The target is an SRPBCC domain-containing protein from Nitrosopumilus sp. Its binding site consists mostly of loops, including the C-terminal tail, and mixes aromatic side chains with charged ones.

Target sequence: MPEILHRIFIEADPETIYKAITTEQGLKSWWTTDVKVEPKEGTISRFGFPGHTTVFHMHIDKLIPNKSVQWTCQGEDDEWKNTKIAFDIKSLENNQSSLTFRHEKWNSTEGYFADCNTTWGHLMVLLKQCAEGKGSEPYFHD

The binder is an antibody Fv, starting from: VH: QVQLQESGPGLVAPSQSLSITCTVSGFSHTKANSNWVRQPPGKGLEWLGMIHYNGSIAYNSALKSRLSISKDNSKSQVFLKMNSLHTDDTARYYCARASASSSVYWGQGTTLTVSS VL: DIVLTQSPASLSASVGETVTITCRASGNIYNRLAWYQQKQGKSPQLLVYYTDDLVDGVPSRFSGSGSGTQYSLKINSLQPEDFGSYYCQHVDRRSHTFGGGTKLEIK

Modelled complex:
């Protein structure tokens, strides 16, 4: 099954990165202002986007502090439904961490797969900037 | 505060073309989808088309051959053009704009009358 | 293209009553259904998006529900300011079809 894969290197410790991807305040700083989340396995997070053509409901499958976050996309979106999003954080030397992002289990590369691949790339840059204390606004806001 | 203002010709003869401009103020960024909607007198809402923030465009399939939507981000303007007007095109024409917030902003609309 | 059949076309109710407006889609729309209110002489206002998500500031007496091809807007404890027209809308990346509307009149 197709997957989207990005890797970035961040001058921040794993805890800072983990908070940016698990807390409501963290997610609102780089992705979208329309977020509702409780950072606990088994809960459903909600993410809204421009014009509400897309609203994603993410089941929090796994939270391993400072190391791993996994979501399954639920709801009725026919391209994202049952896809999985995974963040894996590794501490490196010289005050750096790596973040590997996956959006996997797509049924096809038709439709919005390529657009999402591009947008996730932009979002990973914003996440890096936010975690390094250099961010200003999430990708989607107003 | 976000505000939208439609401006258009008001009265146009059949078979001519319509051009309407939506001017947006109060937005600080360009990641918003812009829609055109019309409402004939005493009737319901009809979606005409949308320009996505990435520049892609979708049209009402029944009207697609007569419609053109474009934008000029430097002037915060969105444009609607409709060719080959009929008297049935008489309506109030609205622009509407949505970003990531839960709000969608609508203009007051501008009236088009198609009459000889 | 998806066709939305909205019912009833008009409805009269008293203050304090509960009313329900329905919207049937010609095919599965995957919860991509919004509800608008339009008061006479005014622009439409979004109430609900993605079936059941209320816009900030919309009173909690409004609620949306549904799935597949069947959707509803419910107004509990109807207030004088709730009269006007209501429209459902299928909100998709390629099409934003409206229903035919429901005129709600307060007795």
């Amino acid at each position: 099954m197709p997957e989207i894969l990005h890797r970035i290197f961040i001058e921040a410790d794993p805890e800072t990165i983990y908070k940016a991807i698990t807390t409501e305040q963290g997610l609102k700083s780089w992705w979208t202002t329309d977020v509702k989340v409780e950072p606990k396995e088994g809960t459903i997070s909600r993410f809204g986007f421009p014009g509400h053509t897309t609203v994603f409901h993410m089941h929090i499958d796994k939270l391993i502090p400072n190391k791993s976050v996994q979501w399954t996309c639920q709801g009725e979106d026919d391209e994202w439904k049952n896809t999985k999003i995974a963040f894996d954080i590794k501490s490196l030397e010289n005050n750096q961490s790596s973040l590997t992002f996956r959006h996997e289990k797509w049924n096809s590369t038709e439709g919005y797969f390529a657009d999402c691949n591009t947008t996730w790339g932009h979002l990973m840059v914003l996440l890096k900037q936010c975690a390094e204390g250099k961010g200003s606004e999430p990708y989607f806001h107003d | 505060q976000v505000q939208l203002q439609e401006s258009g010709p008001g009265l146009v003869a059949p078979s001519q073309s319509l051009s309407i401009t939506c001017t947006v103020s109060g937005f600080s960024h360009t990641k918003a989808n812009s829609n055109w909607v019309r409402q004939p007198p005493g009737k319901g809402l009809e979606w005409l088309g949308m320009i996505h923030y990435n520049g892609s465009i979708a049209y009402n399939s029944a009207l697609k051959s007569r419609l053109s939507i474009s934008k000029d981000n430097s002037k915060s303007q969105v444009f609607l053009k409709m060719n080959s007007l009929h008297t049935d095109d008489t309506a109030r024409y609205y622009c509407a704009r949505a970003s990531a917030s839960s709000s969608v902003y609508w203009g007051q609309g501008t009236t088009l009358t198609v009459s000889s | 293209d998806i066709v939305l059949t909205q019912s009833p076309a008009s409805l009269s109710a008293s203050v304090g009553e509960t009313v329900t407006i329905t919207c049937r889609a010609s095919g599965n729309i995957y919860n991509r259904l919004a509800w608008y209110q339009q008061k006479q002489g005014k622009s439409p206002q979004l109430l609900v998006y993605y079936t059941d998500d209320l816009v900030d500031g919309v009173p909690s007496r409004f609620s949306g529900s549904g799935s597949g091809t069947q959707y509803s807007l419910k107004i509990n404890s109807l207030q004088p300011e709730d009269f006007g027209s209501y429209y459902c809308q299928h909100v998709d990346r390629r099409s934003h079809t409206f229903g035919g509307g429901t005129k709600l009149e307060i007795k």

Binder residues carry HC or LC for heavy or light chain, and unprefixed residues belong to the target. Numbering runs sequentially along each chain. All structures and outcomes are computed, and none has been tested experimentally. Each design is made from the reference, the best design so far.

## Design 1: LC Y49Q and LC D53E

LC Y49 hydrogen-bonds to R46 and rests against H52 and V55, while LC D53 forms a salt bridge with R46. With glutamine and glutamate in their places, predicted binding is about the same, so the start remains the reference.

LC E53 keeps the salt bridge. LC Q49 gives up R46 and V55 but hydrogen-bonds to H52, which loses its bond to HC S101. The exchanges may simply cancel.

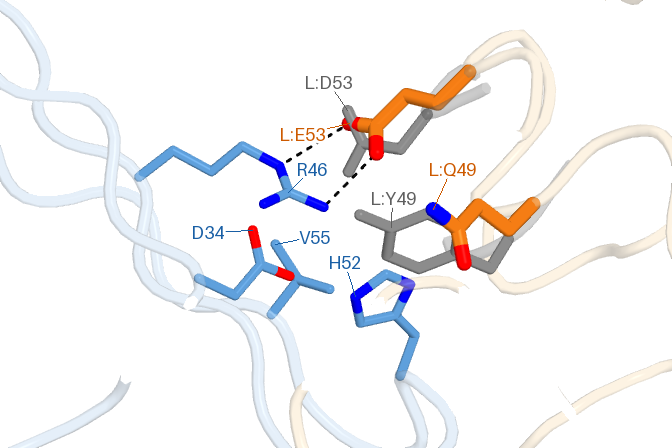
LC Y49Q and LC D53E near R46, H52 and V55, with old side chains gray, new ones orange and target residues blue. Throughout, dashed lines are the polar contacts of just the one model drawn; the text counts only contacts that most of the models share.

## Design 2: HC K31D, LC Y50F and LC D53H

HC K31 lies against Y139 and F140, LC Y50 meets V55 and H57, and LC D53 pairs with R46. The modelled interface deteriorates sharply, and the mutations are dropped.

No reliable pose emerges. Losing the acid opposite R46 could contribute, as could adding one near the acidic tail.

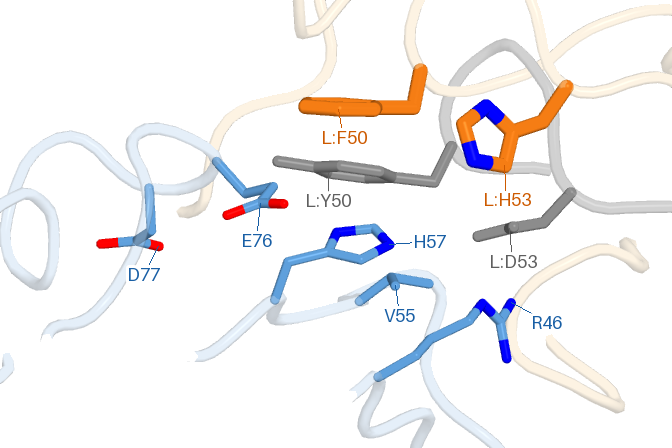
LC Y50F and LC D53H with R46, V55 and H57.

## Design 3: HC H29Q, HC K31L, HC Y53F and HC S99W

All four original residues touch the tail: HC H29 at H141, HC K31 at Y139 and F140, HC Y53 at F140, and HC S99 at D142. This design is expected to be a far weaker binder and is discarded.

Its placement is uncertain. Tryptophan may crowd the space serine occupied, but no single mutation can be blamed.

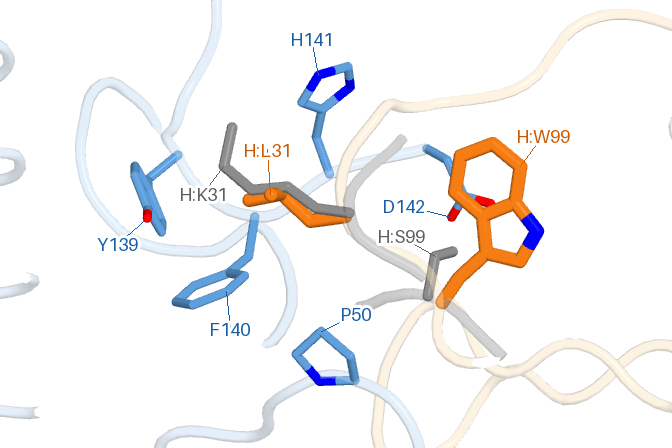
HC S99W and HC K31L overlaid on the reference pose, beside Y139, F140 and D142.

## Design 4: HC S103K and LC Y30G

HC S103 has no lasting target contact, while LC Y30 leans on E76. The modelled interaction is essentially unchanged, and the reference stays.

HC K103 only grazes H52, and LC G30 hardly reaches E76. The tyrosine ring seems to contribute little, unless the lysine offsets its loss.

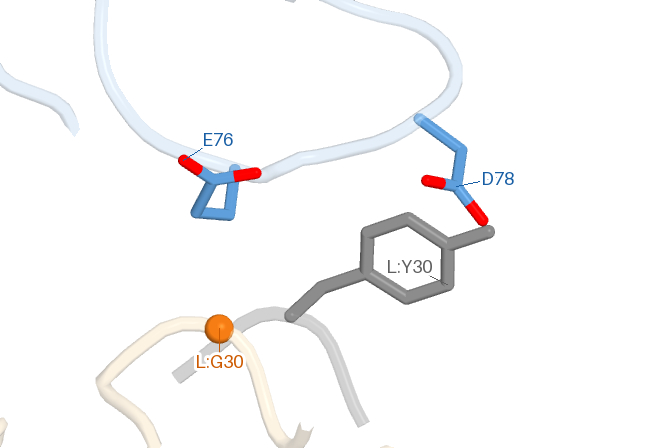
LC Y30G beside E76 and D78.

## Design 5: HC H52Q and HC S103K

Neither HC H52 nor HC S103 touches the target consistently. Replacing both is predicted to stabilize the complex, and this design becomes the reference.

HC Q52 merely brushes T53 and Y112, and HC K103 makes no steady contact. Elsewhere, some packing is lost, but hydrogen bonds appear from HC N33 to T53, HC S99 to the H141 backbone, and LC Y50 to H57. The benefit is probably indirect, through the seating of neighboring residues.

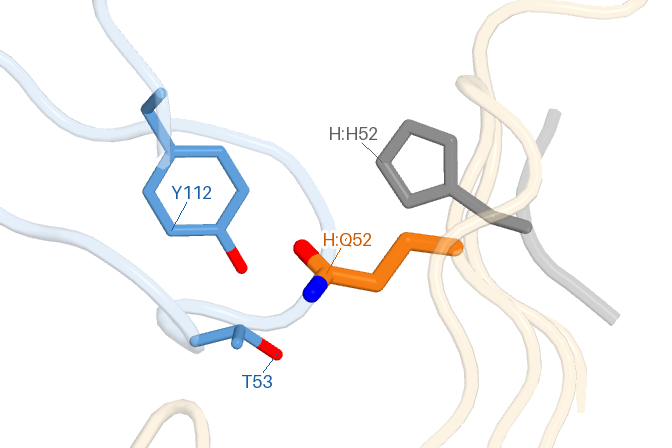
HC H52Q with T53 and Y112.

## Design 6: HC Y53F and HC A100Q

HC Y53 contacts F140, and the small HC A100 sits against F140 and H141. The modelled interaction gets weaker, so neither mutation is kept.

HC F53 adds Y139, and HC Q100 hydrogen-bonds to T32 and the G48 backbone. However, HC H29 lets go of H141, and HC N33 loses its packing against P50. Accommodating the longer glutamine may cost more than its new bonds return.

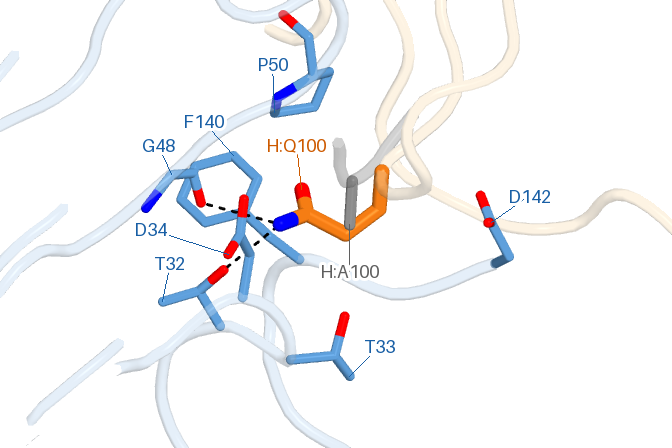
HC A100Q among T32, G48, F140 and D142.

## Design 7: HC K31H, HC N54D, LC Y30G and LC S95L

HC K31 touches Y139, HC N54 grazes D115, LC Y30 meets E76, and LC S95 has no regular partner. Together, the mutations are predicted to weaken binding and are set aside.

HC H31 gains a bond to the Y139 backbone, while the other three make little or no contact. The HC N33 bond to T53, the LC Y50 bond to H57 and an LC D53 salt bridge to K36 disappear. These losses, perhaps with repulsion between HC D54 and D115, may outweigh the gains.

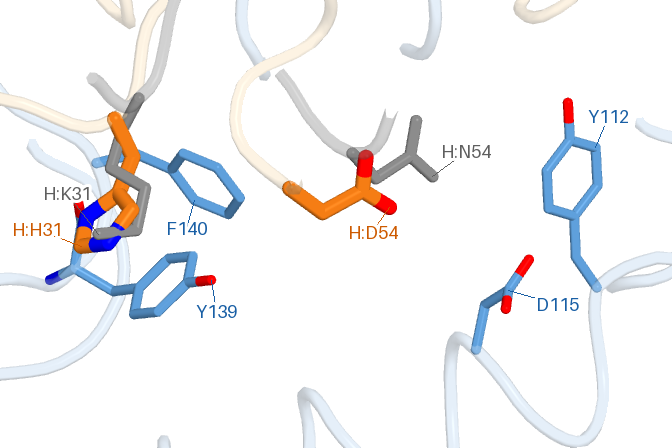
HC K31H and HC N54D with D115, Y139 and F140.

## Design 8: LC Y30H and LC Y50L

LC Y30 rests on E76, while LC Y50 touches V55 and hydrogen-bonds to H57. The modelled interface improves, and both mutations carry forward.

LC H30 still meets E76. LC L50 leaves H57 and settles against R46, H52 and V55. A branched aliphatic side chain may fit this patch better than a flat ring, though its effect is not isolated.

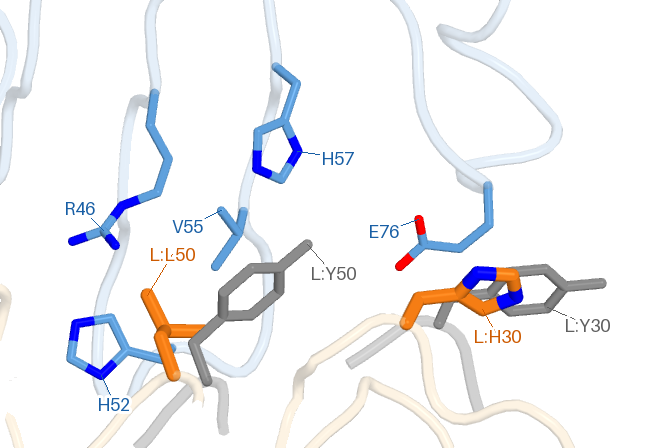
LC Y50L and LC Y30H with R46, H52, V55 and E76.

## Design 9: HC Y53W, HC S99E and HC S101R

HC Y53 contacts F140, HC S99 bonds to the backbones of G51 and H141, and HC S101 bonds to D142. The result is expected to be a stronger binder and takes over as the reference.

HC W53 spans P50, T119, Y139 and F140, and HC R101 reaches D34. The backbones of HC A100, HC S102 and HC K103 gain hydrogen bonds to D142. Broader aromatic packing and this backbone cradle plausibly outweigh the repulsion between HC E99 and D142.

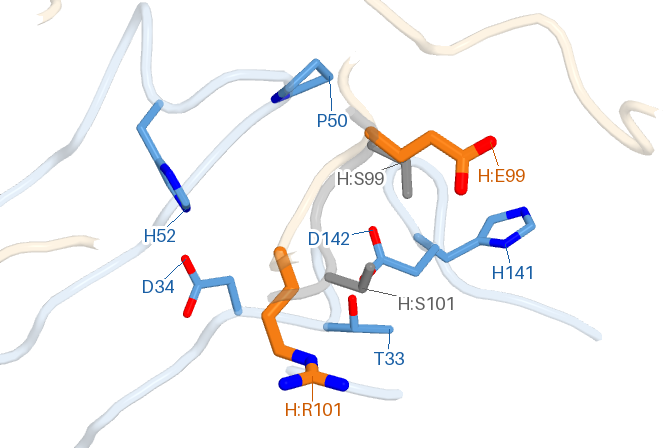
HC S99E and HC S101R near D34, H52 and D142.

## Design 10: HC M50T, HC A100N and LC H30S

HC M50 lies against T53, HC A100 against F140 and H141, and LC H30 against E76. The combination is predicted to destabilize the complex severely, leaving the reference in place.

There is no trustworthy pose to inspect. Enlarging HC A100 again accompanies a setback, which suggests limited room, although shortening HC M50 could also matter.

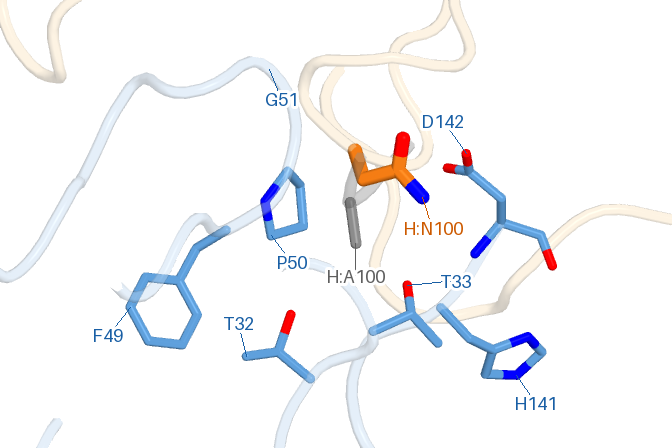
HC A100N overlaid on the reference pose, near P50, H141 and D142.

## Design 11: HC S56R, HC R101K, LC D92I and LC H96L

HC S56 skims Y112 and D115, and HC R101 contacts D34. LC D92 scarcely reaches T53, to which LC H96 hydrogen-bonds. The modelled interaction gets stronger, and all four mutations enter the reference.

HC R56 forms a salt bridge with D115, lies against Y112 and bonds to the G111 backbone. HC K101 keeps D34, though it nears the like-charged K28. LC L96 and LC V91 press against T53, while LC I92 stays marginal. The arginine's reach and charge offer the likeliest explanation, but the credit cannot be separated.

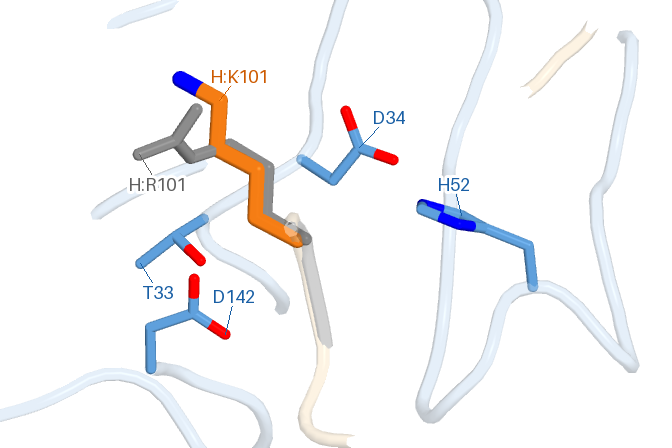
HC R101K with D34, H52 and D142.

## Design 12: HC K31F and HC N54S

HC K31 lies along Y139 and F140, and HC N54 lightly touches Y112 and D115. Here the modelled interface deteriorates, and the reference holds.

HC F31 contacts only Y139, HC S54 has no stable partner, and the HC K103 backbone loses D142. A rigid ring may follow the tail less well than flexible lysine.

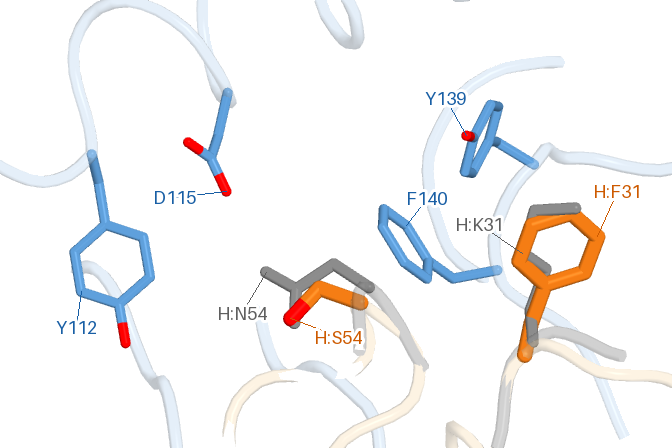
HC K31F and HC N54S with Y112, D115, Y139 and F140.

## Design 13: HC W53V, HC R56Y, HC A100W and LC R32N

HC W53 covers P50, Y139 and F140, HC R56 pairs with D115, and HC A100 adjoins the tail. LC R32 pairs with E76 and bonds to the H52 and T53 backbones. These mutations are predicted to weaken binding greatly and are rejected.

The pose shifts. HC V53 loses steady contact, HC Y56 retains only Y112, and LC N32 makes just a hydrogen bond to E76. HC W100 meets D34, F49, P50 and D142. Its bulk may displace a binder already deprived of two salt bridges.

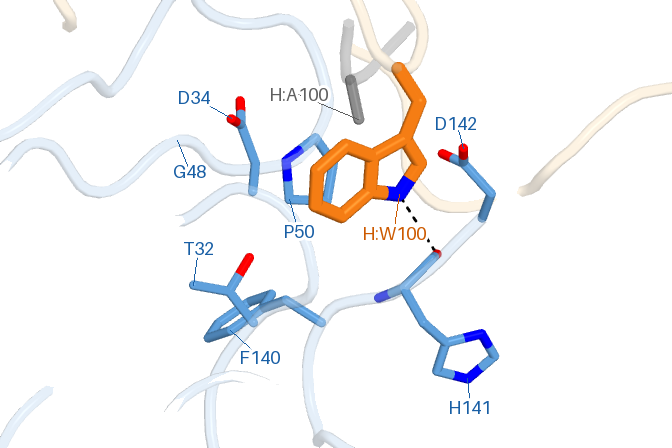
HC A100W near D34, P50 and D142, with the reference overlaid on this design's pose.

## Design 14: HC K31H, HC R56S, LC H30N and LC L96H

HC K31 contacts Y139 and F140, HC R56 engages G111, Y112 and D115, LC H30 touches E76, and LC L96 meets T53. The design is expected to be a weaker binder and is not retained.

HC H31 adds a bond to the Y139 backbone, LC N30 keeps E76, and LC H96 bonds to T53. HC S56, however, holds none of the arginine's partners, and LC V91 leaves T53. These losses probably dominate.

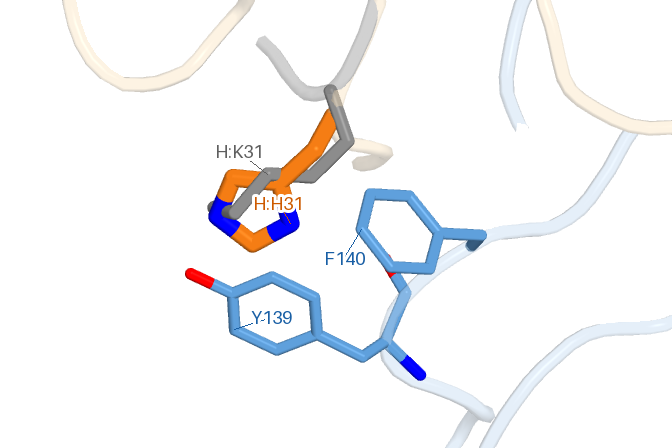
HC K31H beside Y139 and F140.

## What the predictions favor

Design 11 is the best overall, with a confidently modelled interface and far stronger predicted binding than the start. Its HC carries H52Q, Y53W, S56R, S99E, S101K and S103K, and its LC carries Y30H, Y50L, D92I and H96L.

Final sequence: VH: QVQLQESGPGLVAPSQSLSITCTVSGFSHTKANSNWVRQPPGKGLEWLGMIQWNGRIAYNSALKSRLSISKDNSKSQVFLKMNSLHTDDTARYYCARAEAKSKVYWGQGTTLTVSS VL: DIVLTQSPASLSASVGETVTITCRASGNIHNRLAWYQQKQGKSPQLLVYLTDDLVDGVPSRFSGSGSGTQYSLKINSLQPEDFGSYYCQHVIRRSLTFGGGTKLEIK

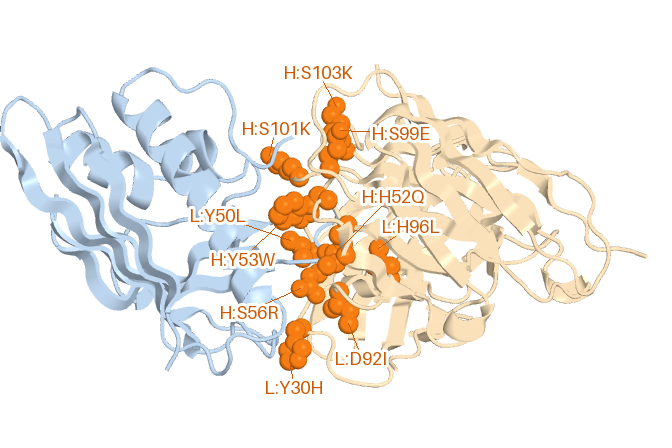
The final complex, with the target pale blue, the binder pale orange and side chains that differ from the start as orange spheres.

Because the mutations come in groups, preferences at single positions are inferences. At the tail, the predictions favor a broad aromatic at HC 53 across P50, Y139 and F140, flexible lysine at HC 31, and small alanine at HC 100, within a loop whose backbone surrounds D142. Around H52, T53 and V55, they favor leucine at LC 50 and LC 96.

They also favor complementary charges: arginine at HC 56 for D115, arginine at LC 32 for E76, a long basic residue at HC 101 beside D34, and an acid at LC 53 for R46 and K36. They disfavor designs that enlarge HC 100, replace HC K31 or remove those salt bridges, even when new hydrogen bonds appear in exchange.